Q: What is the target?

A: It is the peptidase C39 domain of LtxB, the leukotoxin export ATP-binding protein of Aggregatibacter actinomycetemcomitans. The site spans several strands and a neighboring helix, with both hydrophobic and charged side chains.

Q: Here is the target sequence: QKNTNLALQALEVLAQYHNISINPEEIKHKFDIDGHGLNQTKWLLAAKSLGLKVRTANKTVDRLPFLHLPALAWRDDGEHFILLKIDQETDRYLIFDLIQKNPIVLDKNEFEERYQSKVILI

And here is the starting nanobody, numbered sequentially along its chain: QVQLVESGGGMVQPGGSLRLSCAASGFTFGYYYMSWVRRAPGKGPEWVSTIQTFTGNTNYADSVKGRFTISRDNAKNTLYLQMNSLKPEDTALYYCAATDILTRETHWGQGTQVTVSS

The two are predicted to dock like this:
């Protein structure tokens, strides 16, 4: 059962990284109107309400090292993850896995299988 | 370049408290495991506590559980260790260590002395 609100969890983690405390229930009440989780538009609104400066972008893998990280990797199936760091010399990707709630190191093939070329930049 | 500078050590009576700080520079704080490690006189290094700075997840050695609290402030790039109910056995040079999760490289500070005696 994948009834976790990973988008909300991502917002909570990223807000904490930026020293912003949030009340997840207040965010759900204000922005999760239909109870289906935060779509990308609602996520951006919620993030902006917390003072985060966010924008969407479509980026191929070869463009990711030029981005300001961390960034939220958006997936169509809702299994979003946070990209934390890239080591180009080893083709290793440090992500935060929202399901396991831990950083994970992925090699290039593993990362490309998960990444859908959509990011929210912060 | 990575730098770690510990402070807050000193002399305290048994049962007292101290708060150690570790100011970090030269890296992005949220991609590290940050640890406190201590070296008592005549002994090798002993791991005390670790925090994963992005999540705030913590672990402690059994010898300090319930008495010590590790924390961090990502905005200030600072790691803390609150030490309560100090015992003479806690006397040691306390080091801050930062391990990059992706590269596995570990950086060390120079340590701050904690002395617990009557």
């Amino acid at each position: 059962q994948k009834n976790t609100n990973l988008a909300l969890q991502a917002l909570e983690v990223l807000a904490q990284y930026h020293n912003i405390s949030i009340n997840p229930e207040e965010i759900k009440h204000k922005f999760d109107i239909d109870g289906h989780g935060l779509n990308q538009t609602k996520w951006l609104l919620a993030a902006k309400s917390l003072g985060l400066k966010v924008r969407t972008a479509n980026k191929t893998v070869d463009r990711l090292p030029f981005l300001h990280l961390p960034a939220l990797a958006w997936r169509d199936d809702g299994e979003h993850f946070i990209l934390l760091k890239i080591d180009q010399e080893t083709d290793r990707y440090l992500i935060f896995d929202l399901i396991q709630k831990n950083p994970i190191v992925l090699d290039k093939n593993e990362f490309e299988e998960r990444y859908q070329s959509k990011v929210i930049l912060i | 370049q990575v730098q770690l500078v510990e402070s807050g050590g000193g002399m305290v009576q048994p049962g007292g408290s101290l708060r150690l700080s570790c100011a970090a520079s030269g890296f992005t704080f949220g991609y590290y495991y940050m640890s406190w490690v201590r070296r008592a006189p005549g002994k090798g290094p002993e791991w005390v506590s670790t925090i994963q700075t992005f999540t705030g997840n913590t672990n402690y050695a059994d010898s300090v559980k319930g008495r010590f609290t590790i924390s961090r402030d990502n905005a200030k790039n600072t790691l803390y260790l609150q030490m309560n109910s100090l015992k003479p056995e806690d006397t040691a040079l306390y080091y801050c260590a930062a391990t990059d999760i992706l590269t596995r490289e570990t950086h060390w500070g120079q340590g701050t002395q904690v002395t617990v005696s009557s």

How do they meet?

A: All structures and outcomes here are computed predictions, not measurements. In the binder's CDR1, Y31 lies against target L84 and K85. In CDR2, F54 nestles among target V13, Y17, I82, L84 and F96. In CDR3, D100 forms a salt bridge with target K85, while I101 and L102 cover the strands around target L94.

Q: With Y31→F/I101→F, would the binder be expected to hold the target more firmly?

A: Yes, more firmly, and this becomes the working design. Without its hydroxyl, residue 31 loses a hydrogen bond to the backbone of target L84, but keeps its packing and adds target P70. F101 retains target L94 and P103 and also reaches L84. Broader hydrophobic contact may explain the gain, though neither substitution can be credited alone.

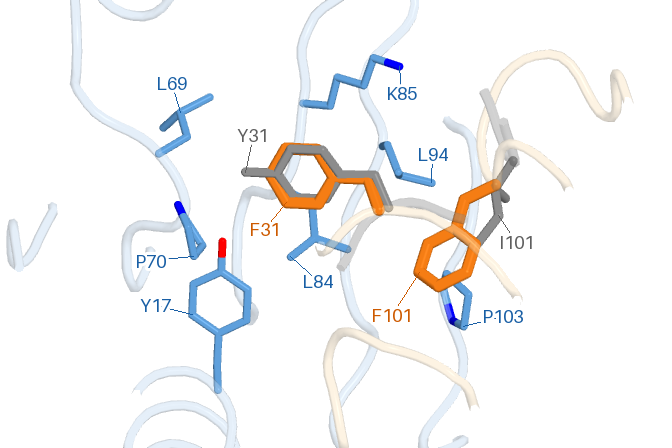
Y31→F/I101→F, with old side chains gray, new ones orange and target residues, including P70, L84, L94 and P103, blue. Throughout, dashed lines are the polar contacts of just the one model drawn; the discussion ignores those that don't recur across predictions.

Q: What does F54→W do to the predicted interaction?

A: It loosens it greatly. F54 fills a hydrophobic patch on the target, whereas this variant has no reliable placement. The larger ring may suit the patch poorly, but there are no dependable contacts to confirm that.

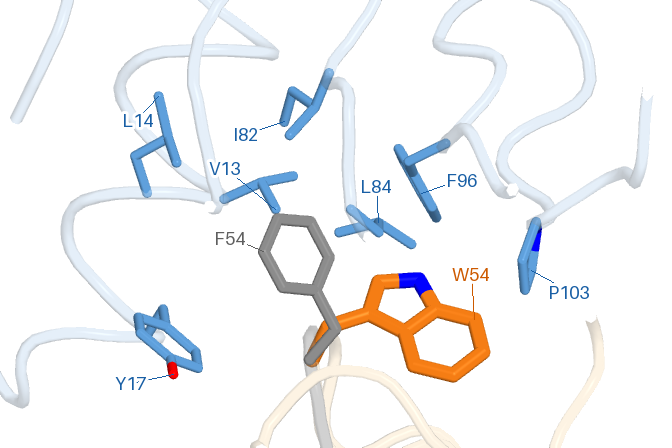
F54→W beside target V13, Y17, I82, L84 and F96.

Q: Up, down or flat: predicted binding after T28→F/G56→L?

A: Flat, so neither is kept. T28 only grazes target Y17, while F28 rests on both Q16 and Y17. Residue 56 loses its faint contact with target Q16. The binder also shifts, taking F54 off target Y17 and P70, so gains and losses may cancel.

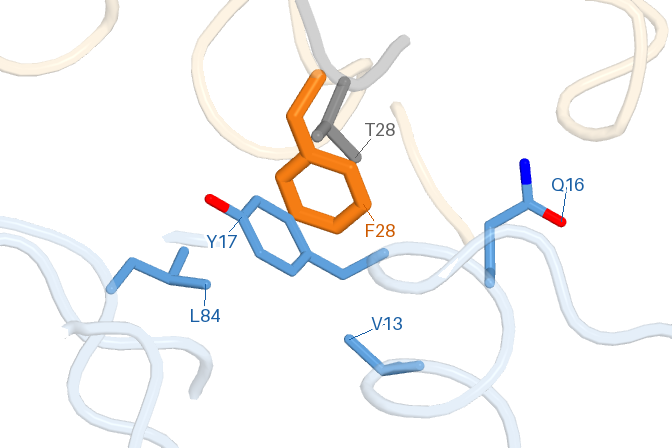
T28→F near target Q16 and Y17, with the old binder laid onto the new pose.

Q: Would you keep the Y33→I variant or drop it?

A: Either way; predicted binding doesn't shift, and Y33 stays. The tyrosine merely brushes target P103 and isoleucine finds no lasting partner, which suggests this ring contributes little.

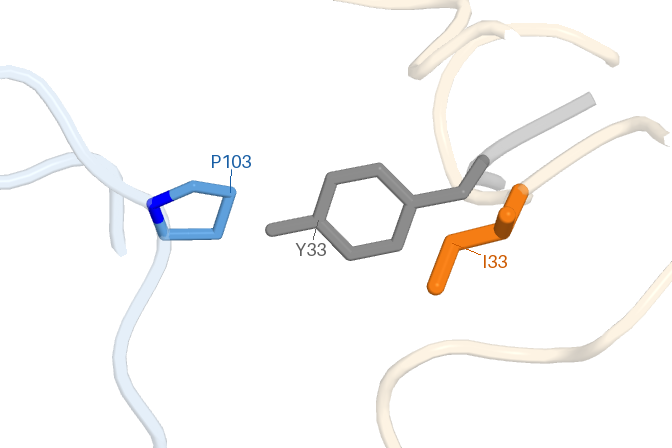
Y33→I near target P103.

Q: Would F31→I give a firmer hold in the model?

A: No, about as firm as before, so F31 remains. Isoleucine gives up target P70 but still meets L84 and K85. A branched hydrophobic side chain seems able to do much of the ring's work.

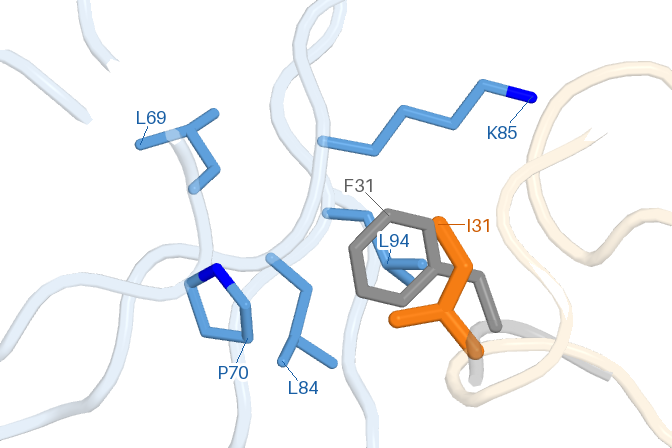
F31→I beside target P70, L84 and K85.

Q: Say what F54→Y does to the modelled interaction.

A: It loosens it sharply, leaving no trustworthy bound structure. Tyrosine adds only a hydroxyl, but F54 sits among largely nonpolar target side chains, where burying a polar group could be costly.

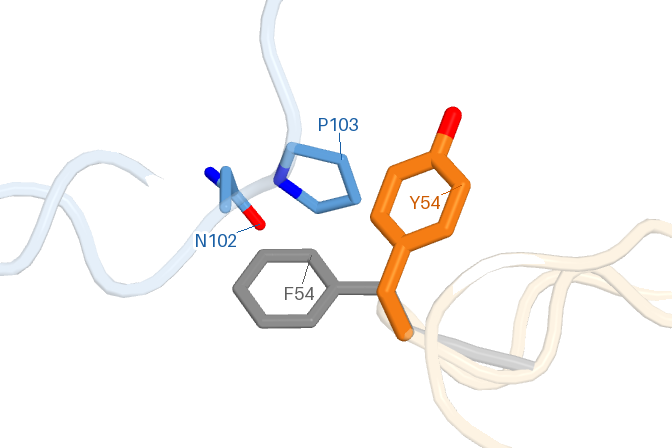
F54→Y near target N102 and P103, with the old binder laid onto the new pose.

Q: Is computed binding up, down or flat after F101→M?

A: Up, and M101 joins F31 in the working design. Methionine keeps target L94 and P103 but no longer reaches L84, and binder L102 loses target V105. A flexible chain may fit this surface more comfortably than a ring, though the contacts alone don't explain the gain.

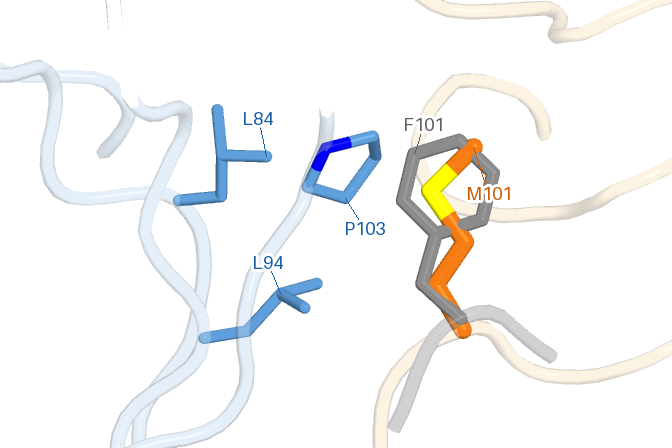
F101→M beside target L84, L94 and P103.

Q: Keep or drop D100→W/T103→Y?

A: Drop it; predicted binding suffers badly. Beforehand, D100 pairs with target K85 and T103 skims target D87; afterward, the binder cannot be placed with confidence. Losing the salt bridge is a plausible cause, but two bulky rings also arrive together.

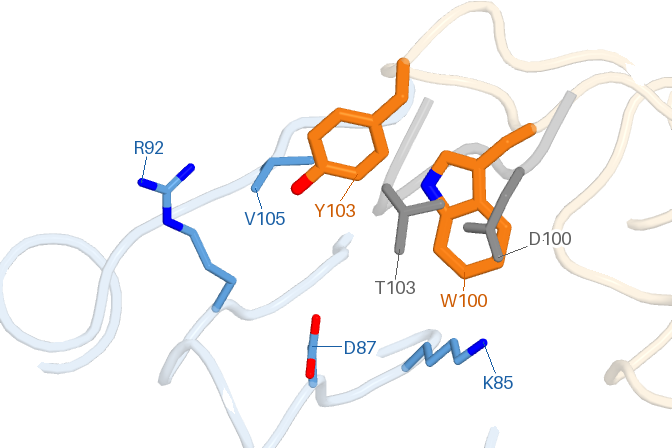
D100→W/T103→Y near target K85, D87, R92 and V105.

Q: With F31→Y/Q52→N/F54→M, is the binder expected to hold on more firmly?

A: No, about as firmly, so the working design stands. Y31 keeps target L84 and K85 but loses Y17, and residue 52 remains marginal. M54 retains target L84 and F96 and adds P103, while leaving V13, Y17 and I82. Binder L102 spreads onto target I86, Y93 and V105, perhaps compensating.

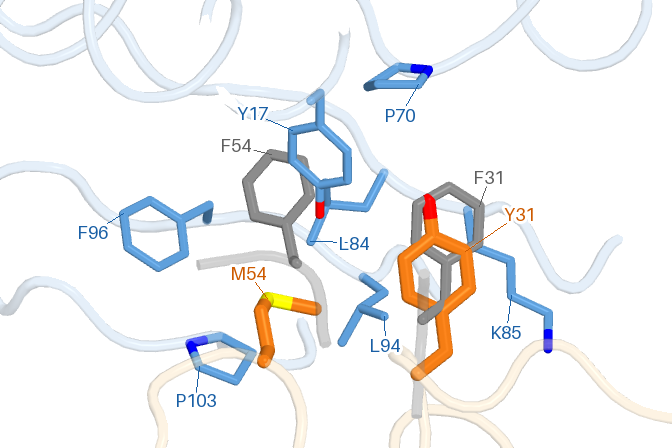
F31→Y/F54→M among target Y17, L84, K85, F96 and P103.

Q: What does T103→Y alone do to the predicted interaction?

A: It loosens it. Tyrosine turns a faint contact with target D87 into packing and a hydrogen bond. However, binder L102 loses target D87 and R92, and binder F31 loses target K85. The new bond seems to come at the expense of more useful packing.

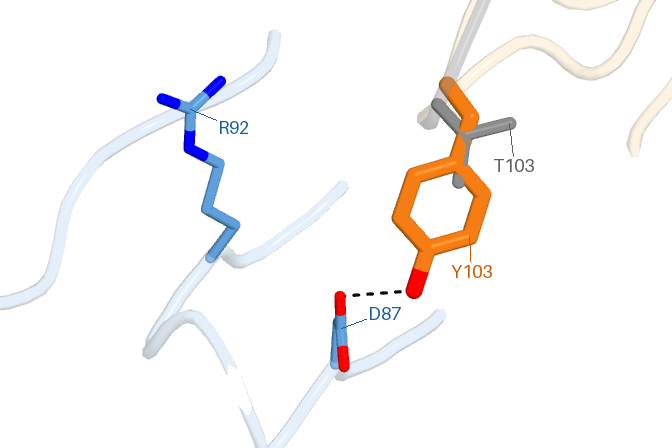
T103→Y beside target D87 and R92.

Q: Up, down or flat after Q52→N?

A: Flat in the prediction, and Q52 stays. Glutamine only grazes target N102 and P103, and the shorter amide still grazes P103, so there is apparently little to lose.

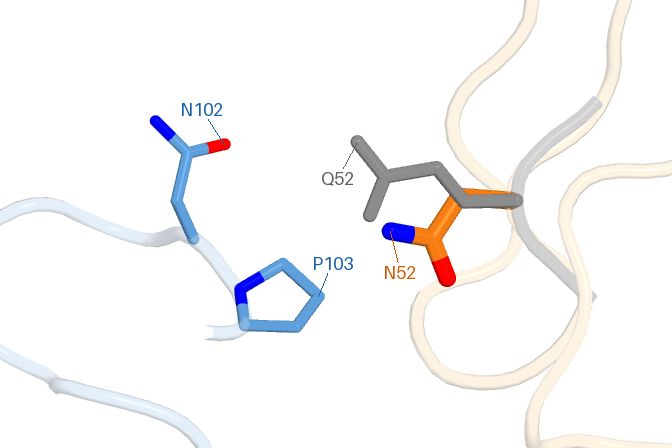
Q52→N near target N102 and P103.

Q: Would you keep Y33→W/Q52→D/T55→G?

A: Drop it; predicted binding falls steeply, with no dependable pose. Y33 and Q52 make only light contact, but T55 leans on target F96 and bonds through its backbone to target Q16. Added bulk, a new charge or a floppier loop could each be responsible.

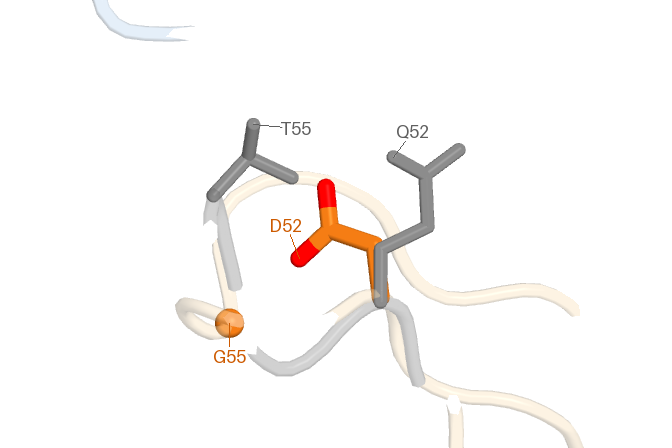
Q52→D/T55→G, with the old binder laid onto the new pose.

Q: Would G30→L make the modelled grip firmer?

A: No, about the same, so it is not carried forward here. Glycine scarcely reaches target Y17, whereas leucine lies against Y17, L69, P70 and L84. Binder F31 loses target L84, however, so the leucine may partly be taking over its neighbor's surface.

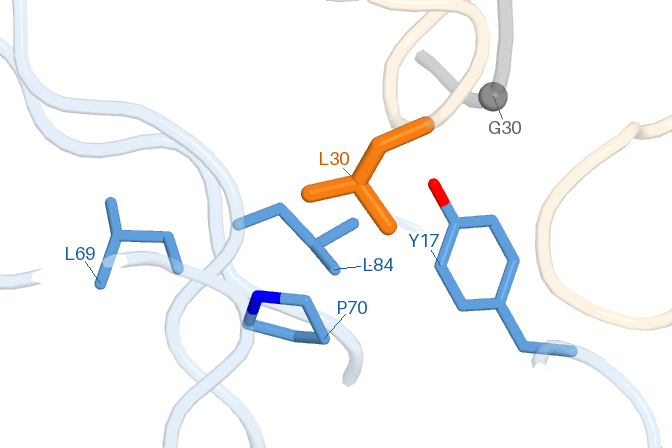
G30→L beside target Y17, L69, P70 and L84.

Q: Say what F54→N does to the computed interaction.

A: It loosens it. Asparagine leaves the whole hydrophobic patch and meets only target P103, while binder T55 loses target F96. A small polar amide is probably a poor match for that nonpolar surface.

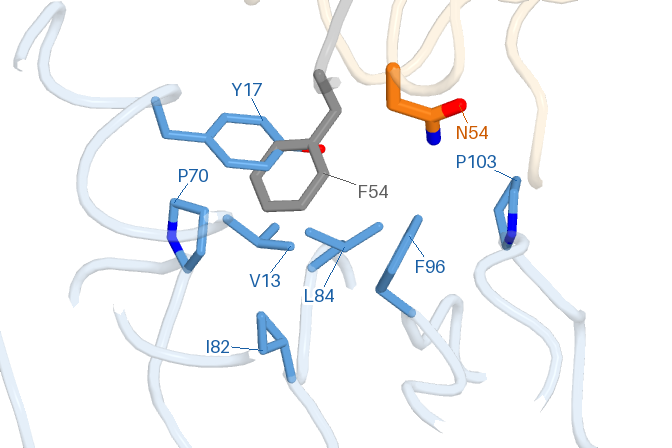
F54→N among target V13, Y17, L84, F96 and P103.

Q: Up, down or flat: predicted binding after F54→W/T103→R?

A: Down. R103 turns a slight contact with target D87 into a salt bridge, but the binder shifts and its D100 loses the bridge to target K85. W54 keeps target F96 but otherwise leaves the patch for K101, N102 and P103. The rearrangement may cost more than it returns, and either substitution could drive it.

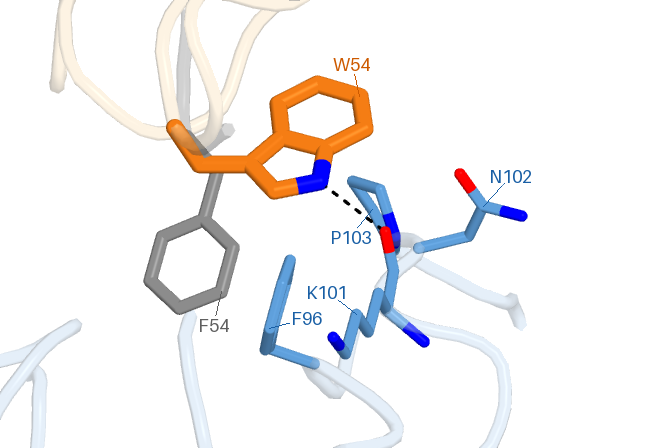
F54→W near target F96, K101, N102 and P103, with the old binder laid onto the new pose.

Q: Keep or drop the Q52→F/F54→W variant?

A: Drop it; predicted binding suffers. Here W54 keeps all of phenylalanine's partners and adds target P70, so tryptophan can occupy the patch. F52 settles on target P103, while binder M101 loses that proline and binder L102 loses target R92. Competition with CDR3 is one possible reason for the decline.

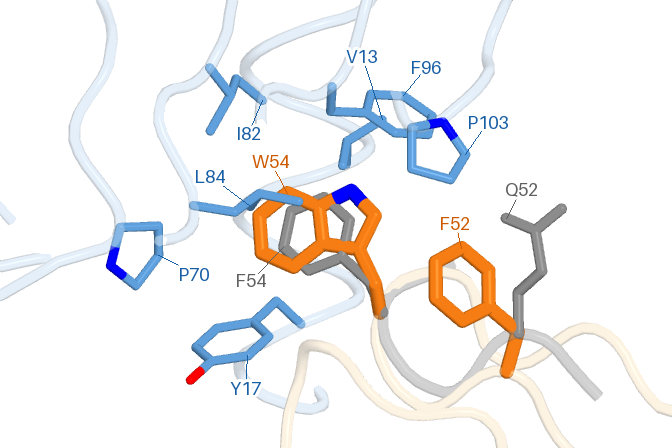
Q52→F/F54→W among target Y17, P70, L84, F96 and P103.

Q: With G30→L/F31→Y/F54→M, would the binder be predicted to hold on more firmly?

A: Yes, more firmly, and all three are kept. L30 lies against target Q16 and Y17, where glycine offers almost nothing. Y31 retains phenylalanine's contacts, adds target L94 and hydrogen bonds to the backbone of target L84. M54 covers only target L84 and F96, while binder L102 gains target I86 and V105. Leucine may cover the helix that methionine vacates. That would fit the flat predictions for G30→L alone and for the other two alongside Q52→N.

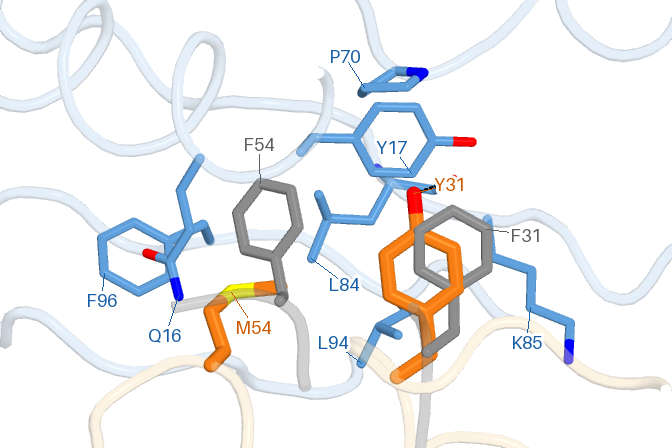
F31→Y/F54→M among target Y17, L84, K85, L94 and F96.

Q: Which design is best overall?

A: The one carrying G30→L/F54→M/I101→M, with residue 31 back to its original tyrosine. It is predicted to bind far better than the start, with moderate confidence in the modelled interface. Its sequence is: QVQLVESGGGMVQPGGSLRLSCAASGFTFLYYYMSWVRRAPGKGPEWVSTIQTMTGNTNYADSVKGRFTISRDNAKNTLYLQMNSLKPEDTALYYCAATDMLTRETHWGQGTQVTVSS

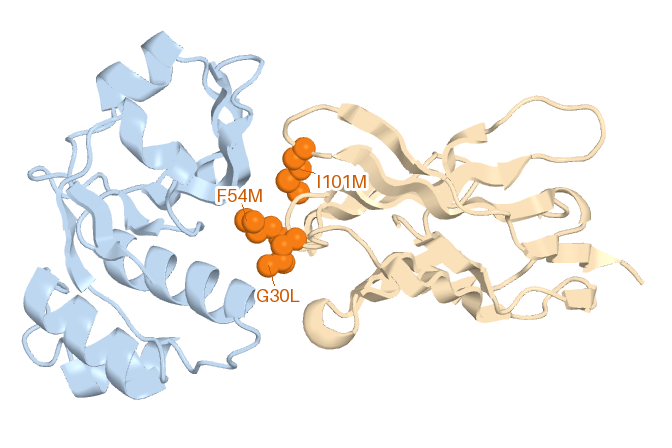
The final complex, with the target pale blue, the binder pale orange and side chains that differ from the start as orange spheres.

Q: So what does this target want from a binder?

A: The predictions favor hydrophobic cover over target Y17, L84, L94, F96 and P103. Binder position 54 does best with phenylalanine, or with methionine accompanied by L30 and Y31. Position 31 accepts several sizeable hydrophobic side chains, and tyrosine can add a hydrogen bond to the target backbone. In CDR3, the favored arrangement has methionine over phenylalanine at 101, L102 lying across the strands, and D100 paired with target K85.

The predictions disfavor tryptophan, tyrosine or asparagine at binder position 54, and every variant with tyrosine or arginine at 103 fares worse. Above all, they caution against new contacts that come at the cost of L102's packing or D100's salt bridge.